Client: How does a small binder grip a surface where exposed hydrophobic side chains sit among charged and polar ones? Covering the first kind risks cutting the others off from water. My target is bacterial ubiquinone biosynthesis O-methyltransferase.

Its sequence is: MNTSSNADPRELDKFGELAHRWWDPNSEFRPLHDINPARLAWIDAHAGLEGKRAIDIGCGGGLLSEGMAALGAQVTGIDLSEKALSIARLHLYESGQTVDYRLISAEAMAAEAPAGFDLVTCLEMLEHVPDPASTVAACAQLVKPGGQVFLSTINRNPKAYLLAVVGAEYVFNLLPRGTHDYTRFLKPAELARLCRDAGLEVLEITGLRYNPLKRDASIGADTDVNYLLRARRNA

My starting minibinder, 71 residues long, is: SLRRRIDDLLDRVRRELSSSESRRLFEIYRAHARALERFADRNGDDTPISRRHFDQFRSAIEDAIRRARAQ

The two are predicted to dock like this:
């Protein structure tokens, strides 16, 4: 029973379908689309994106990167997943935005372009790396003195683990192995410590609340599931 | 032409990488090529934005080849 494999106009359709669904706000990737406006507004309110050089670390399929570019930033997006970057680049041809996507680690990028950016974002990425201290240090090195670093990650508690579904297909298809270890989730105080050790001044820790039934997200005090941290590199 | 330049780059992927890795990368970049051609059809072959997108497409392929050869 080989009904489908030989008759299927398949290879381009498979990747193209994944890329289309990733960017479809009504697909299984819907939570990413629903939370993006709140995250984007928070970054813009505190950094001002117009005319700024921004780097999006762990940019995935490019939702935040293209959002920042649409608000007037000159954006570099980096990721270690070639598949994620391929999705991101493909969408540029549909949207007409300009983003410079690179397959490179945060640490290698920091060595290449120290203090090269007005702001750094690293959202929902730290739970996927084996050494978050190294990644936070790279963020600090990439941002100019006086510039801001915007971080978000999943809090270490059982409720947050269950809601990691936002990243689940992301990880199984787009990210390196070994990124789903609950013990690698960071409590807010732990991330704040990593930021201070890297020479960053922590300015704010806040939460992201998402209601999947109403499809809305807001920034608020509840840090139980996801939290956001913004910090500044000392002048 | 833009189509011919795209075809030349895809031919490089096919020539310069191992057969299994070439197949995976070729699938990905062929999808990119189709999308870029559709963009150029809508927006013009020689516009600044179309040239910028082609340059990014070229850079991605060249980086992929470079990484594959370094292994």

Consultant: Generally, any polar group you bury needs a new partner. All the structures and binding verdicts here are computed, with none measured. Your starting design is the current lead, though it has no reliable placement on the target.

Client: How should the binder swap Ile28Arg rank against it?

Consultant: Below it in predicted binding. A hydrophobic side chain on helix 2 becomes positively charged, but neither design docks convincingly, so contacts can't explain the drop.

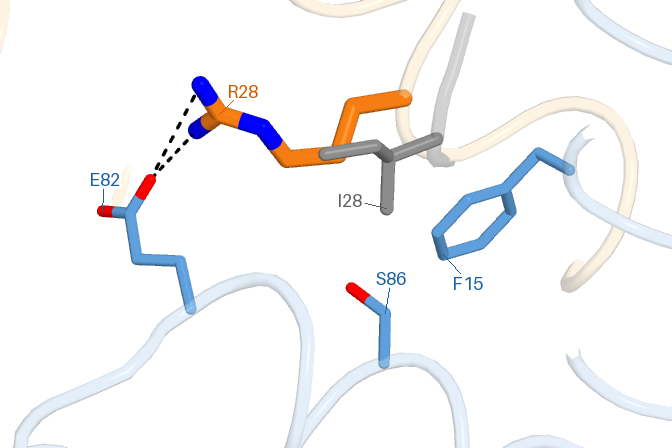
Binder swap Ile28Arg, with the old side chain gray, the new one orange, and target Phe15, Glu82 and Ser86 blue. In every panel, a dashed line is a polar contact in that particular model; the text goes by what most predictions agree on, which may be fewer bonds.

Client: Would Arg23His, Arg34Val and Gln56Trp disrupt binding?

Consultant: Yes, predicted binding is worse. Helix 2 loses two positive charges and helix 3 gains a bulky aromatic, with the placement still uncertain.

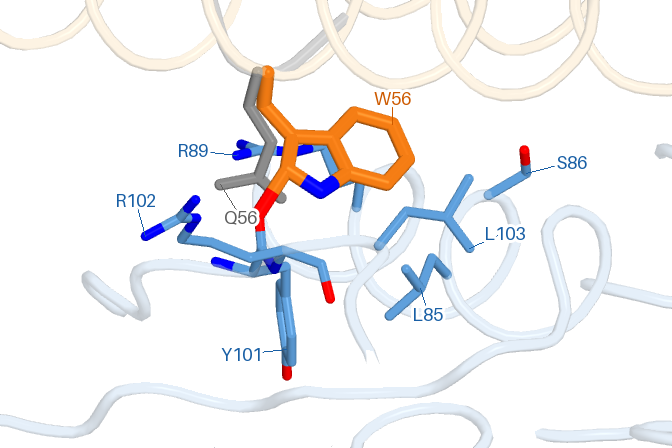
Gln56Trp, with target Arg89, Tyr101 and Leu103.

Client: Do Ala35Lys and Arg67Leu compromise binding?

Consultant: Yes, they're expected to. They add a charge to helix 2 and remove one from helix 3, yielding no trustworthy interface to interpret.

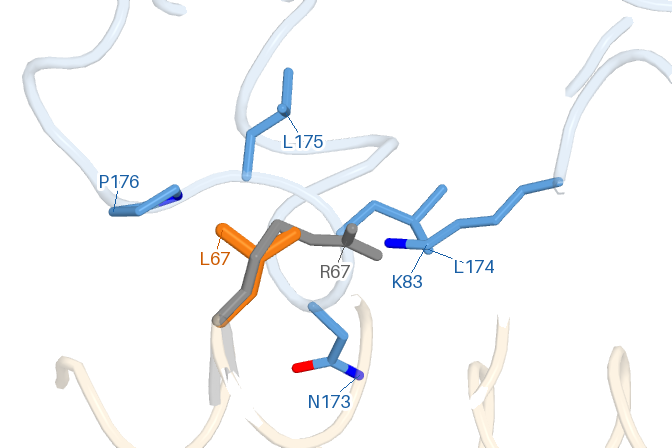
Arg67Leu, with target Lys83, Leu174 and Leu175.

Client: Rate Arg30Met, His32Ser and Gln56Val.

Consultant: Most likely harmful, by prediction. Positions 30 and 56 become hydrophobic and 32 shrinks, but the docking stays unresolved, as does the cause. The start remains the current lead.

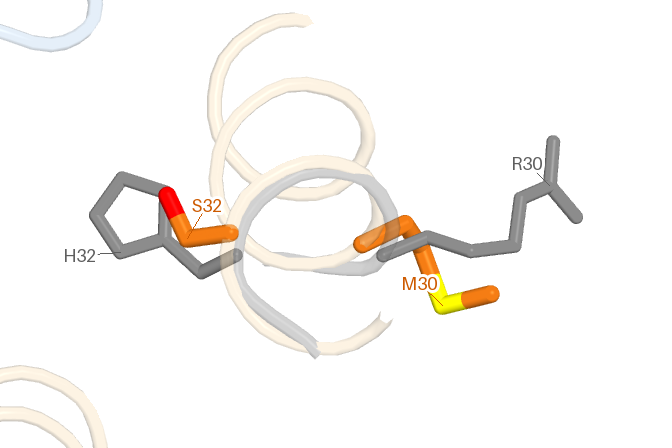
His32Ser and Arg30Met, with no target residue close enough to draw.

Client: Explain what Arg24Glu and His32Gln do.

Consultant: They greatly enhance predicted binding, making this design the current lead. The binder now has a definite placement. Its Gln32, on helix 2, hydrogen-bonds to target Ser86 and rests against Ser86, Arg89 and Leu90. Glutamine's flexible amide can donate and accept hydrogen bonds, which plausibly suits this mixed patch. Binder Glu24 reverses a charge but makes no persistent contact. That points toward Gln32, though the swaps aren't separated.

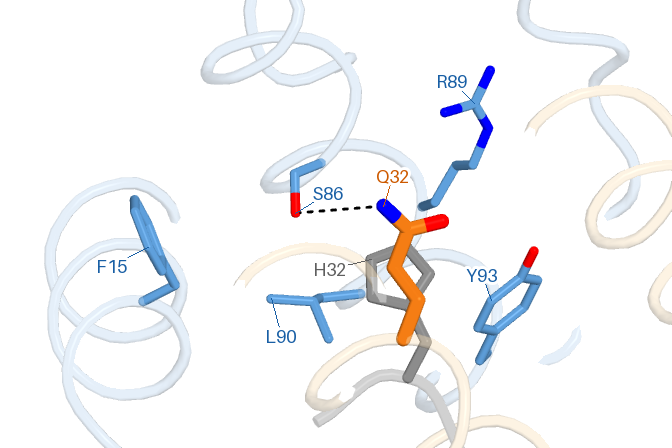
His32Gln, with target Ser86, Arg89 and Leu90.

Client: Is the design with Ala35Arg and Phe57Tyr a better binder?

Consultant: No, it's predicted to be far poorer. In the current lead, binder Ala35 sits against target Tyr93, which binder Phe57 just grazes from helix 3. With the swaps, the placement becomes uncertain. A long arginine may crowd that ring, although the added hydroxyl at 57 could also contribute.

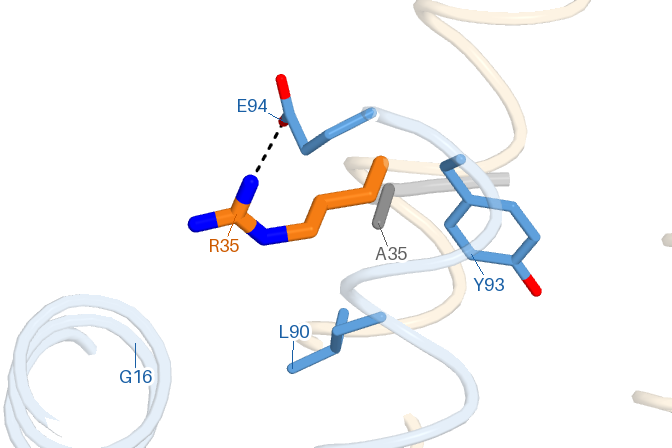
Ala35Arg, with target Leu90, Tyr93 and Glu94.

Client: Where does Ala31Leu rank?

Consultant: Above the current lead in modelled binding, so we keep it. Ala31, on helix 2, lies against target Leu90, whereas leucine lightly brushes Phe15, Gly16 and Leu90. Reaching across more of this hydrophobic patch may help. Still, the contacts are faint, and binder Tyr29 loses its packing against target Glu82, so the explanation is incomplete.

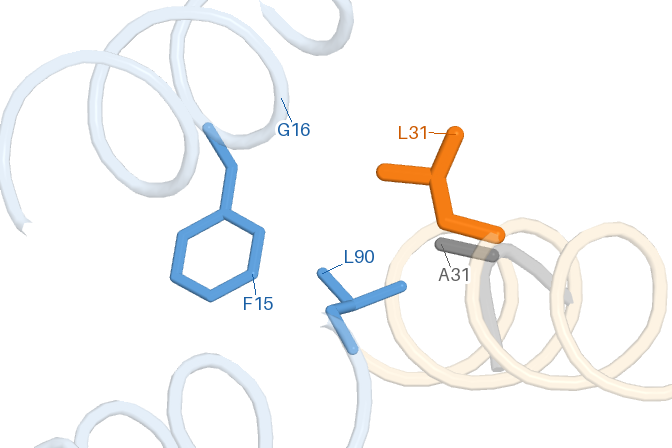
Ala31Leu, with target Phe15, Gly16 and Leu90.

Client: Would Gln32His and Gln56Asn disrupt binding?

Consultant: Yes, severely, the prediction says, and no dependable docking remains. Both alter hydrogen-bonding residues. Binder Gln32 bonds to target Ser86, while Gln56, on helix 3, bonds to target Arg89 and the backbone of Val99 and Tyr101. A rigid ring or a shorter amide could miss those partners, and this design can't tell us which matters.

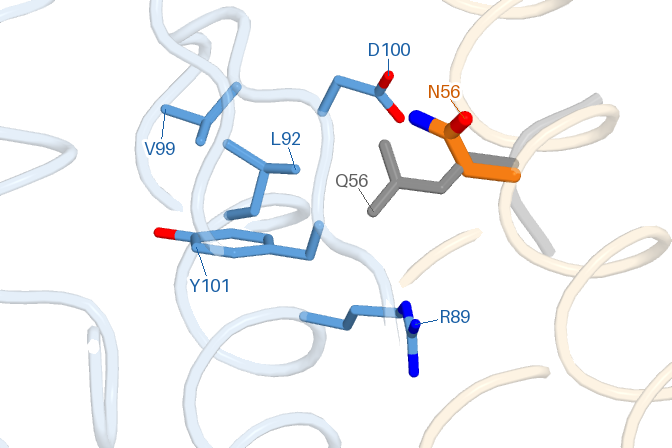
Gln56Asn, with target Arg89, Val99 and Tyr101.

Client: Do Ser22His, Glu24Arg and Gln32Asp compromise binding?

Consultant: Yes, predicted binding falls sharply, and the placement is unresolved. Binder Ser22 has no lasting contact, but in the current lead Glu24 forms a salt bridge with target Lys83, which arginine might repel. Aspartate at 32 is shorter than glutamine and charged, so it may miss target Ser86 or resist burial beside Leu90.

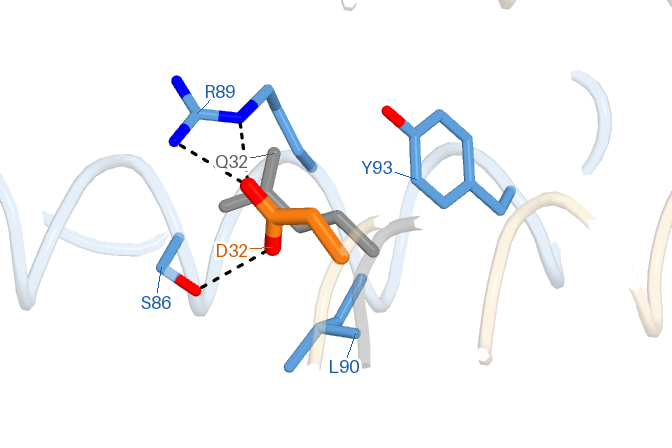
Gln32Asp, with target Ser86, Arg89 and Leu90.

Client: How do you rate Ile49Arg alone?

Consultant: Most likely very harmful, going by the prediction. Ile49, on helix 3, skims the target loop at Gly96, Gln97 and Thr98. Arginine keeps only a glancing contact with Gly96 and gains no hydrogen bond. Such small contact changes don't readily explain so large a loss.

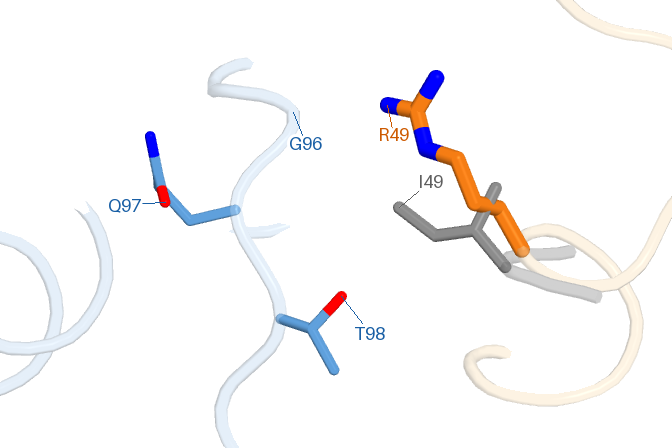
Ile49Arg, with target Gly96, Gln97 and Thr98.

Client: What do Glu27Asn, Ile49Lys and Ala60Asp do?

Consultant: They greatly impair computed binding, despite attractive new contacts. Binder Asn27 still lies against target Leu12, Lys49 hydrogen-bonds to the target's Gly96 backbone, and Asp60 forms a salt bridge with target Arg89, which alanine only brushes. However, binder Gln56 loses its bond to the target's Tyr101 backbone. Perhaps Asp60 disturbs the network around Arg89, but no swap is isolated.

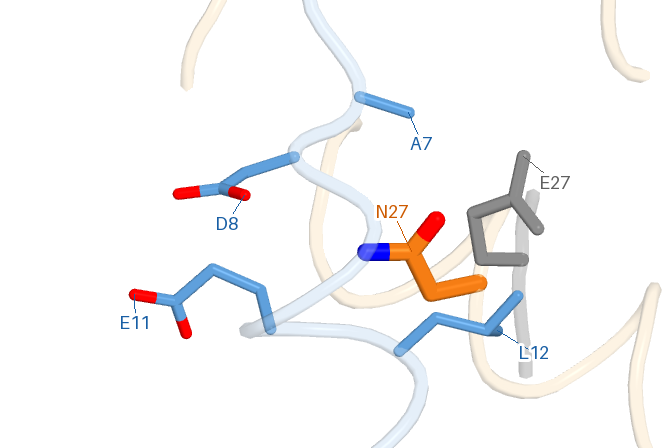
Glu27Asn, with target Asp8, Glu11 and Leu12.

Client: Do Glu27Arg, Gln32Lys and Gln56Ala make a better binder?

Consultant: No, a much poorer one is predicted, with no settled placement. Alanine can't make Gln56's side-chain hydrogen bonds, Lys32 would bring positive charge near target Arg89, and position 27 reverses charge beside target Leu12. Any of these could hurt.

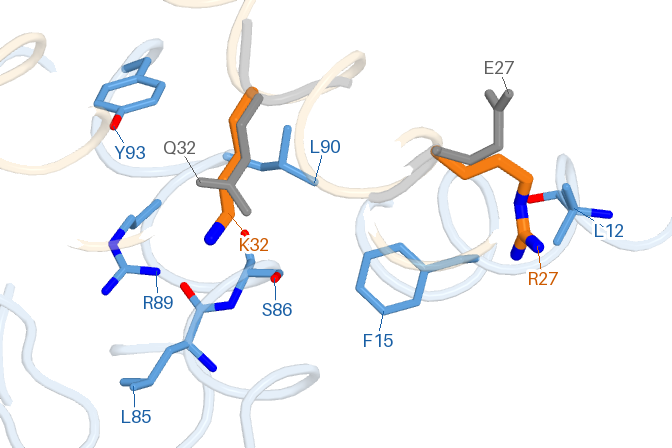
Gln32Lys and Glu27Arg, with target Leu12, Ser86 and Arg89.

Client: How does the design with Leu36Val, Phe39Tyr and Arg67Leu rank?

Consultant: About level in predicted binding, so the current lead stays. On helix 2, Val36 still meets target Tyr93, while Tyr39 touches it less than phenylalanine does. Binder Leu67 keeps contact with target Leu103 but gives up arginine's salt bridge to Glu82. Elsewhere, binder Gln32 and Gln56 gain packing while Arg42, Arg52 and His53 lose contacts, so the changes may cancel.

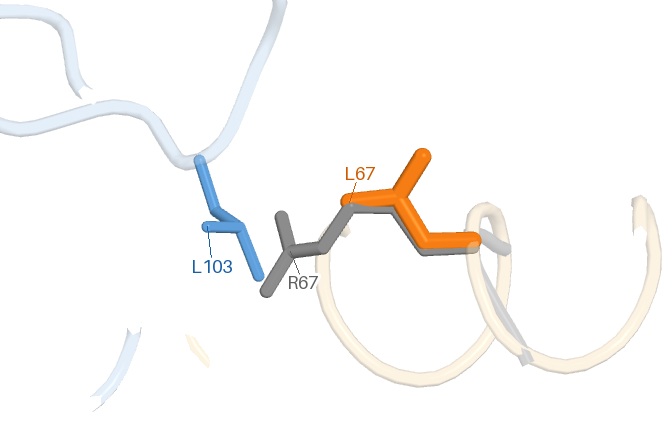
Arg67Leu, with target Leu103.

Client: Would Tyr29Gln, Gln32His and Arg58Glu disrupt binding?

Consultant: Yes, a large loss is expected, and the docking becomes unreliable. Binder Tyr29 hydrogen-bonds to target Glu82 in the current lead, while Arg58 has no stable target partner. Replacing Gln32 is again a suspect, though losing the tyrosine may matter too.

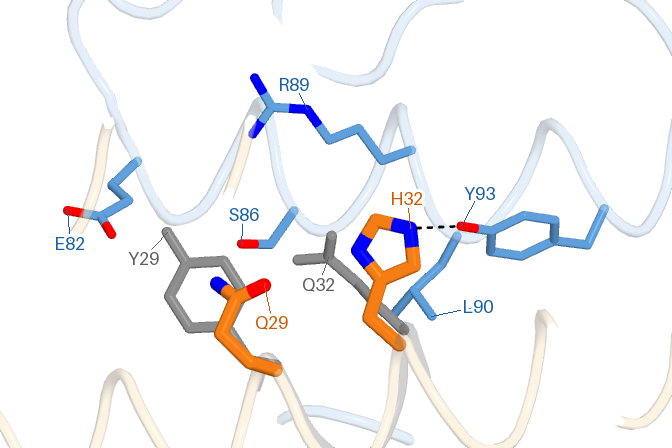
Gln32His and Tyr29Gln, with target Glu82, Ser86 and Arg89.

Client: Do Gln56Asn and Arg67Leu compromise binding?

Consultant: No, predicted binding roughly matches the current lead, which we retain. Binder Asn56 keeps hydrogen bonds to target Arg89 and the Tyr101 backbone and touches Asp100, though the Val99 bond goes. Leu67 again forfeits the Glu82 salt bridge, while binder Asp63 gains one with target Arg102 and bonds to the Leu103 backbone. Since Asn56 is tolerated here, Gln32His looks the likelier cause of the loss when those two are paired.

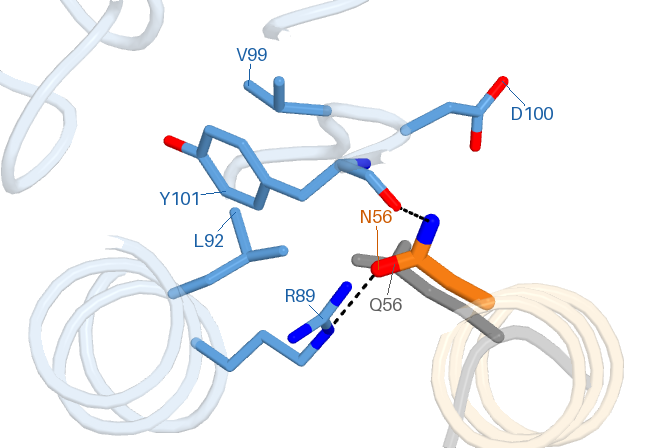
Gln56Asn, with target Arg89, Asp100 and Tyr101.

Client: Rate Ile28Arg, Arg34Gln and Ile49Lys.

Consultant: Most likely beneficial, by prediction, and this becomes the current lead. Binder Arg28 keeps isoleucine's packing against target Phe15 and Lys83 and also reaches Ser86. Lys49 exchanges light loop contacts for a hydrogen bond to the target's Gly96 backbone, and position 34 has no regular contact either way. Binder Tyr29 and Leu31 gain packing against target Glu82 and Leu90 respectively, while Glu24 loses its salt bridge.

No single swap earns the credit. Ile28Arg alone worsens the starting design, and Ile49Lys also appears in a much poorer one, so their value probably depends on the surrounding sequence.

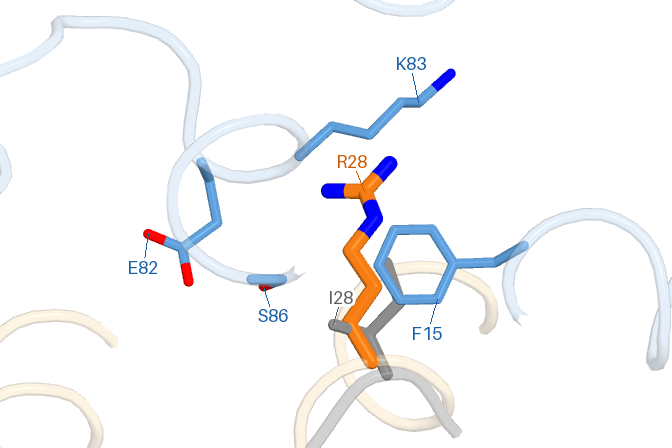
Ile28Arg, with target Phe15, Lys83 and Ser86.

Client: Which design is best overall?

Consultant: That last one, with a confidently modelled interface and far better predicted binding than the start. It carries Arg24Glu, Ile28Arg, Ala31Leu, His32Gln, Arg34Gln and Ile49Lys.

Its sequence is: SLRRRIDDLLDRVRRELSSSESRELFERYRLQAQALERFADRNGDDTPKSRRHFDQFRSAIEDAIRRARAQ

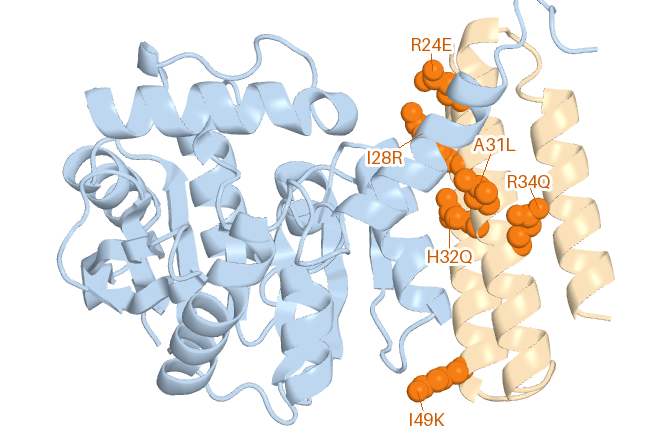
The whole final complex, with the target pale blue, the binder pale orange, and side chains that differ from the start as orange spheres.

Client: So what does this target want from a binder?

Consultant: The predictions favor neutral amides at two central positions. Binder Gln32 meets target Ser86, Arg89 and Leu90, and every design replacing it fares far worse, though always alongside other swaps. At binder position 56, glutamine or asparagine links target Arg89 to the Tyr101 backbone.

Around these, they favor hydrophobic packing, with binder Leu31 against target Phe15 and Leu90, and binder Ala35, Leu36 and Phe39 around target Tyr93. Polar partners complete the best design: binder Tyr29 bonds to target Glu82, Arg38 and Arg42 pair with target Glu94, and Lys49 reaches the target's Gly96 backbone, while Arg28 lies along target Phe15 and Lys83. Position 67 appears to accept arginine or leucine.

The predictions argue against arginine at 49 and, less directly, against histidine or a charge at 32, arginine at 35, alanine at 56 and aspartate at 60. They also favor judging the interface as a whole, since a design can gain a salt bridge and fare worse, or lose one and improve.